# Substitutions in a minibinder against archease

The target is a bacterial archease.

Target sequence: MKRNYEIINHTADLGLRVFGETREELFANAAAAMFAQITDLEQIRPHLHRSLEVEAPDREELLVRFLSELLYLFTSGALLPGKFKIKRMDDRYLEAEVWGEKFSASLPQLKTEIKAVTYHNLKIDHDETGWKAEVIFDV

Starting binder sequence: SNNYSIETKQAMFQLKIYLRILIYLARELKEVIEEGGSSEEAREIIEEMIAVVEEMAKTIAYLKKNGVSEEEIERMLRDVVKEKQ

Structure prediction before any mutation:
Amino acid sequence: MKRNYEIINHTADLGLRVFGETREELFANAAAAMFAQITDLEQIRPHLHRSLEVEAPDREELLVRFLSELLYLFTSGALLPGKFKIKRMDDRYLEAEVWGEKFSASLPQLKTEIKAVTYHNLKIDHDETGWKAEVIFDV
Amino acid sequence: SNNYSIETKQAMFQLKIYLRILIYLARELKEVIEEGGSSEEAREIIEEMIAVVEEMAKTIAYLKKNGVSEEEIERMLRDVVKEKQ
């Protein structure tokens, strides 16, 4: 499958179904999909780099914590993220690299405000077609 | 609750982002001053703050022109300030 995510129809929230060939790609694609809802990722240059580590009791919580950390980088004003790579991970730990820009008066096109990553109907599946996750965001 | 156009909702989001940037820059400026940073560093932060304020003013003018009330704009700004405290 060439498409990395699709929008799940939802009345009050924003839902995404995300795909990856590996667990690492699934998590990186989830990050990219979340920020593609917030802004035009093509306008974001990889001028700054951050490393982050996330721990969680399972892979579903790990995804929520990972996306929430990235959302916090954005909402705190620290970084406008545009590119994501999982360096290494298992179901309880990940190391990621994030590239993006310093915020300035010259903003890329803003789209949808995401207030929080939620646990609602959160699921991560793995089968013969690859990895899949469904995530719902509070908007 | 009001039904704003997509463009108006995006401008509302934009206003909140500019205020968050301004708060972040103000904190950076405070740290530079308190830690004995250079006058050049302080000036650069101040120049960016001025640019952000100019964009905020344009965004507020746009929101008013598109039917967002003074009260609603003030509430949005207050909410961002409150979350940063």
């Amino acid at each position: 499958m060439k498409r990395n995510y699709e929008i799940i129809n939802h009345t009050a929230d924003l839902g995404l179904r995300v795909f990856g060939e590996t667990r690492e790609e699934l998590f990186a694609n989830a990050a990219a999909a979340m920020f593609a809802q917030i802004t035009d990722l093509e306008q974001i240059r990889p001028h700054l780099h951050r490393s982050l580590e996330v721990e969680a009791p399972d892979r579903e919580e790990l995804l929520v914590r990972f996306l929430s950390e990235l959302l916090y980088l954005f909402t705190s004003g620290a970084l406008l993220p545009g590119k994501f790579k999982i360096k290494r991970m298992d179901d309880r730990y990940l190391e990621a690299e994030v590239w993006g820009e310093k915020f300035s008066a010259s903003l890329p096109q803003l789209k949808t405000e995401i207030k929080a990553v939620t646990y609602h109907n959160l699921k991560i599946d793995h089968d013969e077609t690859g990895w899949k996750a469904e995530v719902i965001f509070d908007v | 609750s009001n039904n704003y156009s997509i463009e108006t909702k995006q401008a509302m989001f934009q206003l909140k982002i500019y205020l968050r940037i301004l708060i972040y820059l103000a904190r950076e400026l405070k740290e530079v001053i308190e830690e004995g940073g250079s006058s050049e560093e302080a000036r650069e932060i101040i120049e960016e703050m001025i640019a952000v304020v100019e964009e905020m003013a344009k965004t507020i003018a746009y929101l008013k022109k598109n039917g967002v009330s003074e009260e609603e704009i003030e509430r949005m700004l207050r909410d961002v300030v409150k979350e940063k405290q």

All structures and binding outcomes described here are computed predictions, not measurements.

## Design 1: K84M

What happens when methionine replaces Lys84 in the binder's third helix?

Result: The substitution is predicted to be neutral, so the starting sequence remains the parent, the best design so far and the basis for the next. Lys84 only grazes the target's Thr75 and Ser76, and Met84 grazes Ser76 alone, so there is probably little to gain or lose.

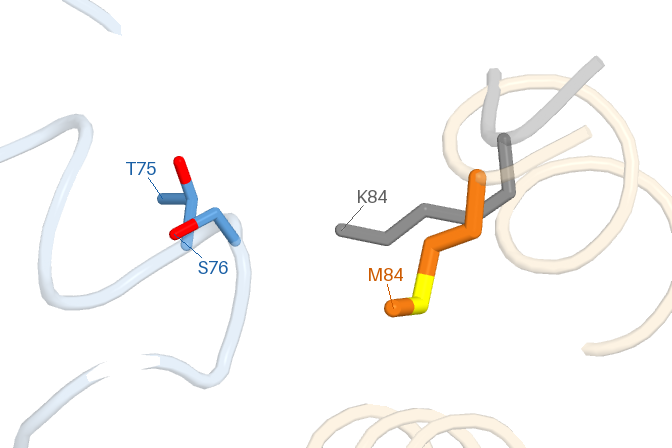
K84M beside Thr75 and Ser76, with the old side chain in gray, the new one in orange and target residues in blue. Throughout, dashed lines are the polar contacts of just the one model drawn; only those that persist from model to model count as bonds in the text.

## Design 2: K16F and V52I

How does the binder fare with phenylalanine for Lys16 in helix 1 and isoleucine for Val52 in helix 2?

Result: The predicted effect is negative, and the parent stays. Lys16 forms a salt bridge with target Glu113, which the uncharged Phe16 hardly reaches. Ile52 rests on target Ala105 as valine does. Binder Glu48 trades its contacts with target Ser104 and Ala105 for a salt bridge to Lys102, and binder Gln10 leaves target Lys111. The lost pairing with Glu113 is a plausible cause, though neither substitution is tested alone.

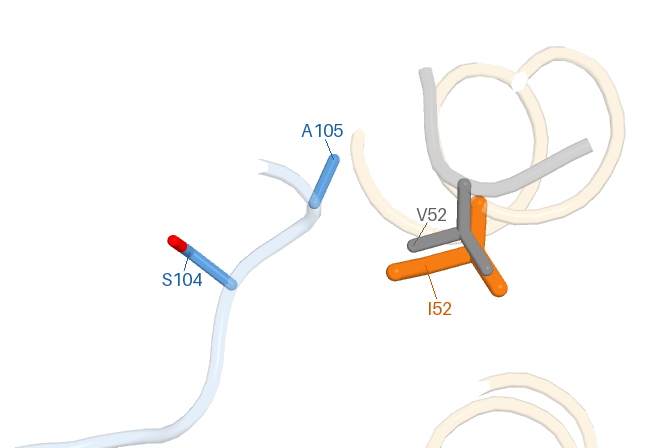
V52I with the target's Ser104 and Ala105.

## Design 3: Q10D

What follows from exchanging the binder's Gln10, in helix 1, for aspartate?

Result: This is expected to reduce affinity and is not kept. Gln10 hydrogen-bonds to target Gln109 and lies against Leu110 and Lys111. Asp10 loses the bond and only brushes the other two, perhaps because it is shorter or because its negative charge is costly to shield from water.

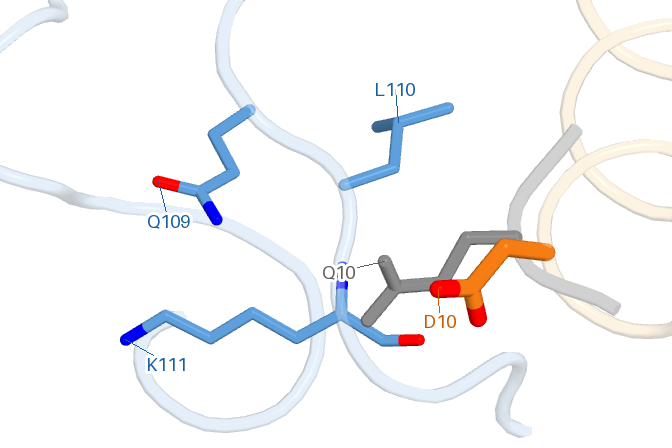
Q10D near target residues Gln109, Leu110 and Lys111.

## Design 4: Q14R

What does arginine do in place of the binder's Gln14, one turn further along helix 1?

Result: Q14R is predicted to be beneficial, and this design becomes the parent. Glutamine contacts only Leu110 of the target, whereas arginine reaches both Leu107 and Leu110. No salt bridge appears, so the gain may come from arginine's long side chain covering more hydrophobic surface.

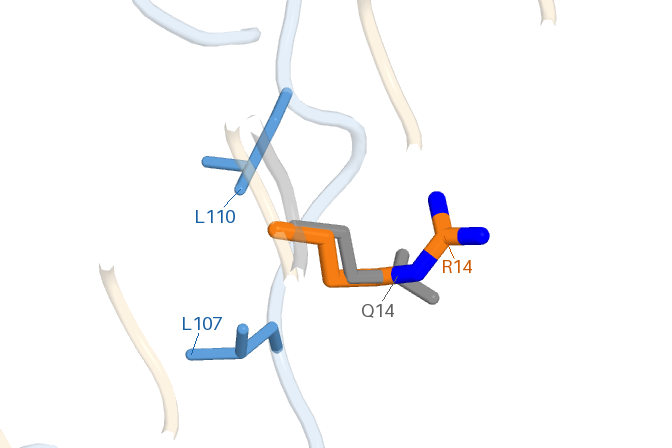
Q14R alongside the target's Leu107 and Leu110.

## Design 5: I17Q and Y18L

In the middle of binder helix 1, Ile17 becomes glutamine and Tyr18 becomes leucine. What is the effect?

Result: The pair is expected to enhance affinity, and both join Q14R in the parent. Gln17 keeps isoleucine's contacts with target Phe74, Phe103, Leu107 and Leu110 and adds a hydrogen bond to the Phe74 backbone. Leu18 stays on target Leu107 but gives up tyrosine's packing and backbone hydrogen bond at Ala105.

Nearby, binder Arg20 gains a salt bridge to target Glu113 and binder Ile21 reaches target Leu107, while binder Arg14 leaves target Leu110. A polar amide can suit a hydrophobic site when it finds a bonding partner, which may apply here, but the credit belongs to the pair.

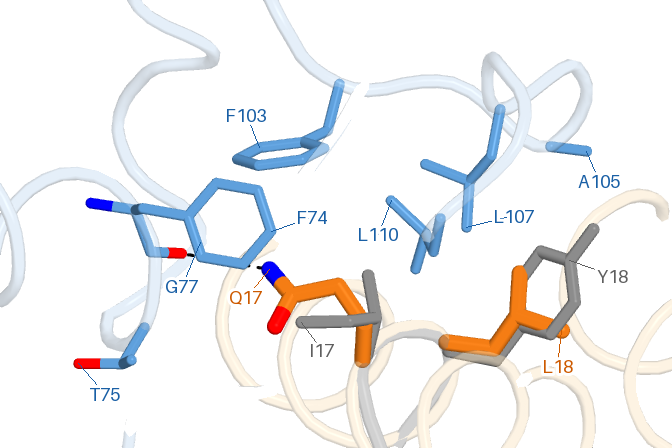
I17Q and Y18L among target residues including Phe74, Phe103, Ala105, Leu107 and Leu110.

## Design 6: Q17Y and L18S

What if the same two binder positions take tyrosine and serine?

Result: The predicted effect is strongly negative, leaving the parent as it is. Tyr17 retains glutamine's packing partners and its bond to the target's Phe74 backbone, but little Ser18 scarcely reaches target Leu107. Binder Arg20 and Glu55 lose target Glu113 and Ala105, respectively, although binder Arg14 gains backbone hydrogen bonds to target Leu107 and Pro108. Lost packing at position 18 or added bulk at 17 could be responsible.

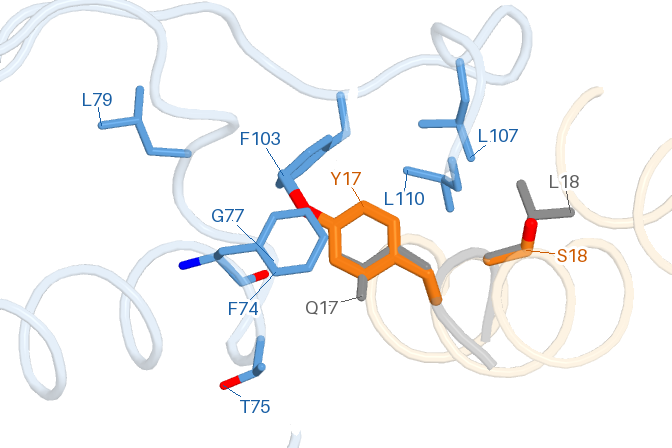
Q17Y and L18S with surrounding target residues, including Phe74, Phe103, Leu107 and Leu110.

## Design 7: R14M and E55F

How do two hydrophobic replacements perform, methionine for binder Arg14 and phenylalanine for Glu55 in helix 2?

Result: This design is inferior by the score and is set aside. Position 14 moves from target Leu107 to Phe103 and Leu110, while position 55 moves from target Ala105 to Leu107. The binder's Leu18 and Ile21 both lose Leu107, with Leu18 shifting to Phe103. The new side chains may displace useful packing more than they add to it.

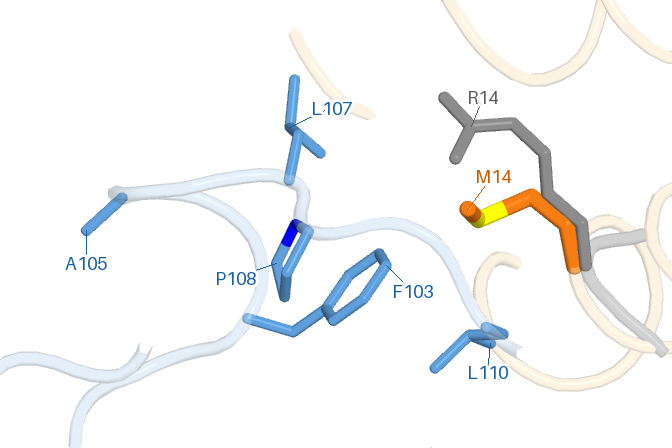
R14M near the target's Phe103, Ala105, Leu107, Pro108 and Leu110.

## Design 8: F13I and V52F

The binder's Phe13 in helix 1 becomes isoleucine, and its Val52 becomes phenylalanine. How does this compare with the parent?

Result: The combination is predicted to be harmful and is dropped. Phe13 spans target Ile38, Phe74, Leu110, Lys111, Thr112 and Glu113, and Ile13 loses Ile38, Phe74 and Lys111. Phe52 keeps target Ala105 and adds Phe103 and Ser104, and binder Arg14 gains hydrogen bonds to the target backbone. These gains apparently fail to offset the missing ring at position 13.

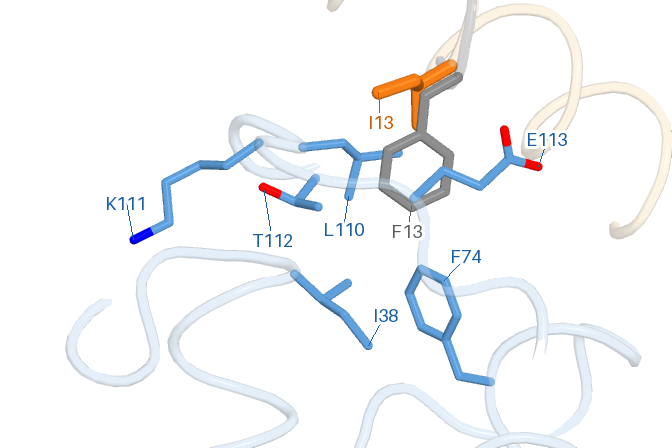
F13I facing target Ile38, Phe74 and Leu110 through Glu113.

## Design 9: Q10K and Y24F

What comes of lysine for Gln10 and phenylalanine for Tyr24, both in binder helix 1?

Result: Together they are predicted to be harmless but bring no gain, so the parent stands. Phe24 lies on target Gly77 and Ala78 just as tyrosine does, suggesting that the hydroxyl is dispensable. Lys10 holds only target Lys111, losing Leu110 and the bond to Gln109. The Q10D penalty may therefore reflect length or charge more than that bond.

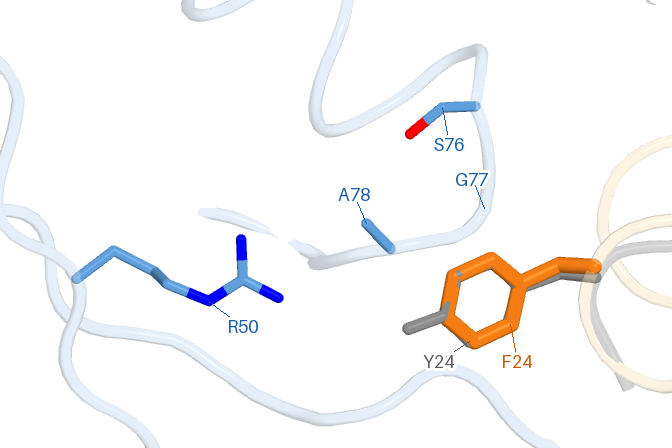
Y24F with target residues Arg50, Ser76, Gly77 and Ala78.

## Design 10: K9R

Does it matter whether binder position 9, in helix 1, carries lysine or arginine?

Result: The predicted effect is neutral, and Lys9 stays. Neither side chain makes lasting contact with the target, and the positive charge is preserved.

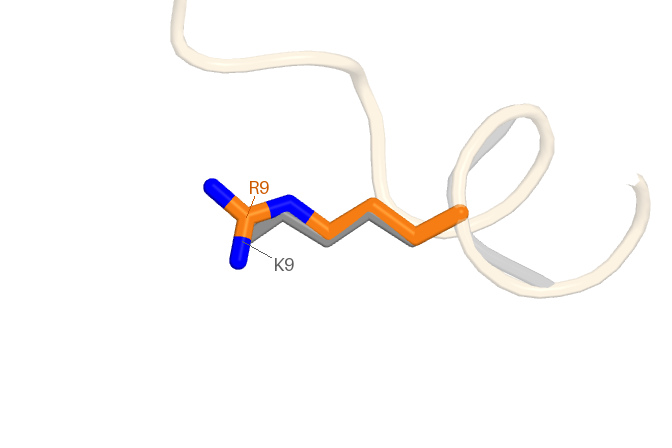
K9R, with no target residue near enough to show.

## Design 11: F13L and A51M

How does the binder respond to leucine for Phe13 together with methionine for Ala51 in helix 2?

Result: Affinity is expected to fall sharply, and neither substitution is kept. Like isoleucine, Leu13 loses target Ile38, Phe74 and Lys111. Met51 only skims target Ala105, as alanine does. Binder Arg14 again gains hydrogen bonds to the target backbone, but the shorter reach at position 13 probably outweighs them.

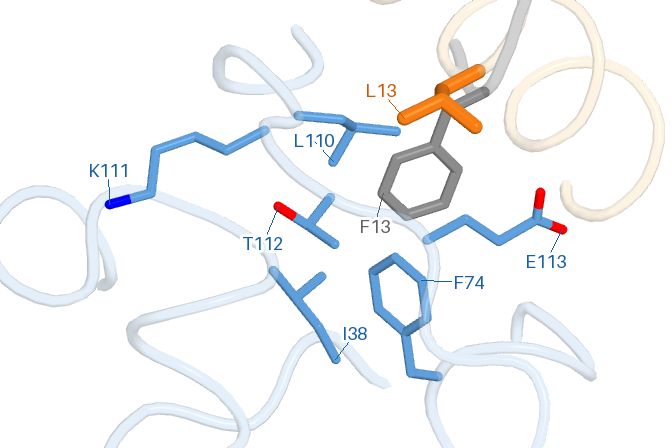
F13L beside the target's Ile38, Phe74 and Leu110 through Glu113.

## Design 12: L18I and E48D

What is the effect of isoleucine for binder Leu18 and aspartate for Glu48 in helix 2?

Result: The pair is predicted to be deleterious, so the parent is retained. Ile18 has only marginal contact with target Leu107, where leucine packs. Asp48 gives up glutamate's contact with target Ser104 and merely grazes Lys102, and binder Val52 loses target Ala105. Branching and length seem to matter even when chemical character is conserved.

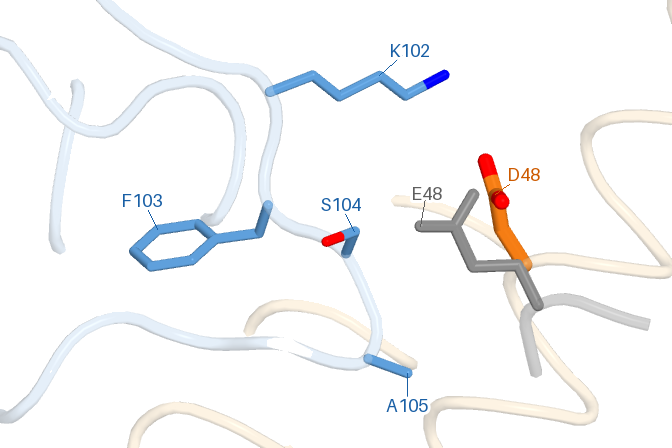
E48D next to target Lys102, Phe103, Ser104 and Ala105.

## Design 13: M12I

What happens when Met12 in binder helix 1 becomes isoleucine?

Result: The design is about level with the parent by the score and is not adopted. Although it neighbors binder Phe13, position 12 has no consistent target contact with either side chain.

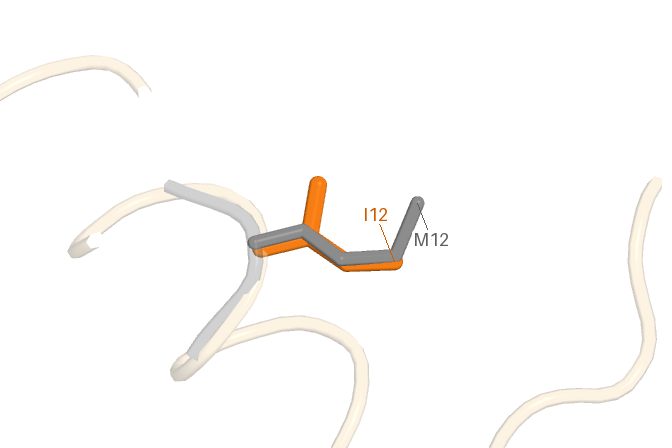
M12I, with no target residue within drawing distance.

## Design 14: R78K

How does lysine compare with Arg78 in the binder's third helix?

Result: Affinity is expected to stay about the same, and Arg78 remains. Neither residue steadily engages the target, which probably explains the indifference.

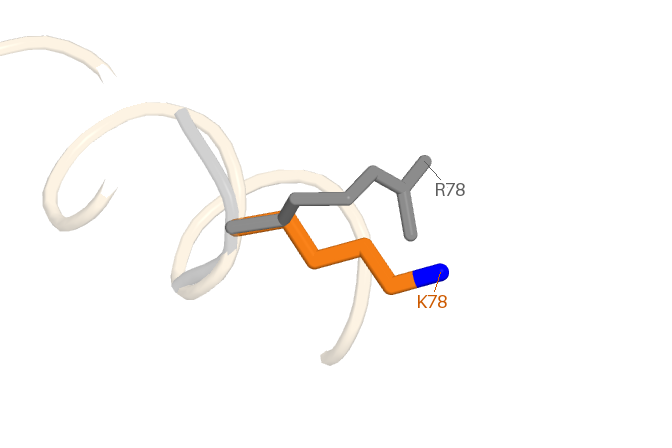
R78K, too far from the target for any of its residues to appear.

## Design 15: Q17I and G37A

What if binder position 17 returns to isoleucine while Gly37, in a binder loop, becomes alanine?

Result: This design is far inferior by the score and is discarded. Ile17 keeps glutamine's packing partners, but its side chain cannot bond to the target's Phe74 backbone. Binder Arg20 loses its salt bridge to target Glu113, and binder Gln10 its bond to target Gln109. This supports a role for Gln17. Position 37 has no steady contact either way, although replacing a loop glycine could strain the fold.

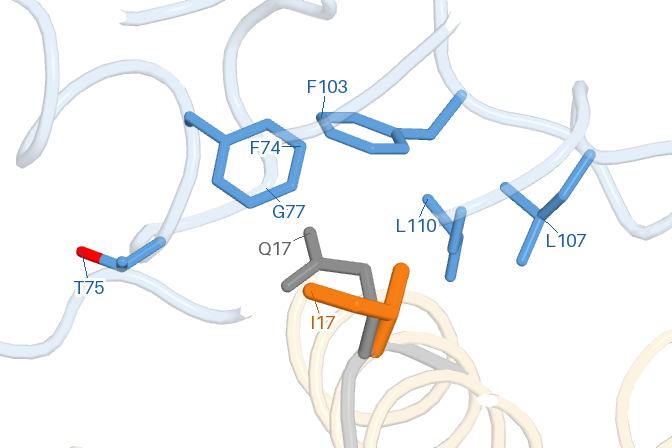
Q17I amid target residues including Phe74, Phe103, Leu107 and Leu110.

## Design 16: F13M and E28M

What does methionine do at both Phe13 and Glu28 of binder helix 1?

Result: The substitutions are predicted to be very harmful, and the parent is unchanged. Met13 keeps most of phenylalanine's target partners, including Phe74, but loses Ile38 and Lys111. Met28 forfeits glutamate's salt bridge to target Lys102, and binder Arg20 separates from target Glu113. Lost packing and lost charge pairing may both contribute.

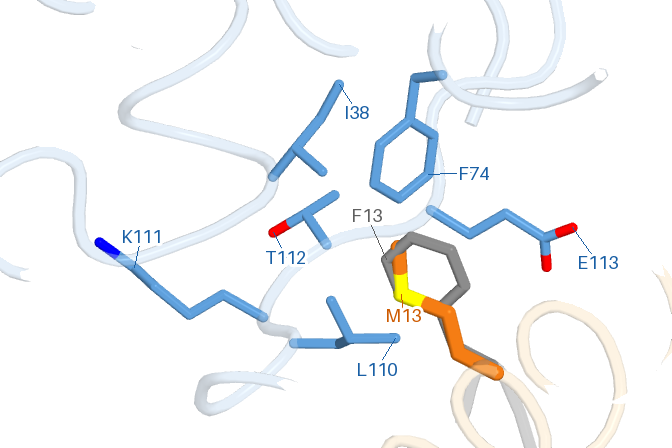
F13M opposite target Ile38, Phe74 and Leu110 through Glu113.

## The final design: Q14R, I17Q and Y18L

Design 5 is the best overall, and is far superior to the starting binder by the score.

Final sequence: SNNYSIETKQAMFRLKQLLRILIYLARELKEVIEEGGSSEEAREIIEEMIAVVEEMAKTIAYLKKNGVSEEEIERMLRDVVKEKQ

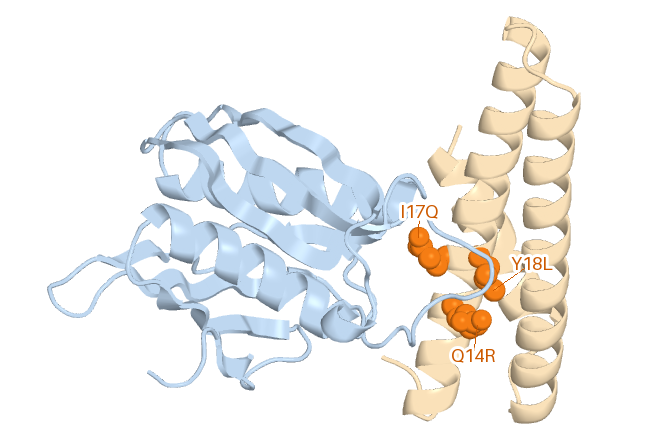
The final complex, with the target in pale blue, the binder in pale orange and the side chains changed by Q14R, I17Q and Y18L as orange spheres.

## What this target wants from a binder

The predictions favor a binder whose first helix covers the target's hydrophobic Phe74, Phe103, Leu107 and Leu110. On that helix they favor the broad ring of Phe13, the long side chain of Arg14, Gln17 with its hydrogen bond to the target backbone, and Leu18 and Ile21 against target Leu107. Only Arg14's benefit is isolated by a single substitution, and Ile21 is never varied.

Around this core, the favored design pairs binder Lys16 and Arg20 with target Glu113, and binder Glu28 with target Lys102. In helix 2, Glu48 rests on target Ser104, and binder Val52 and Glu55 on target Ala105. Binder positions 9, 12, 24, 78 and 84 tolerate the replacements tried, and position 10 appears to accept lysine.

The predictions argue against aspartate at binder position 10. From paired substitutions, they also suggest avoiding nonaromatic side chains at 13, isoleucine or tyrosine at 17, serine or isoleucine at 18, and changes that break the salt bridges to the target.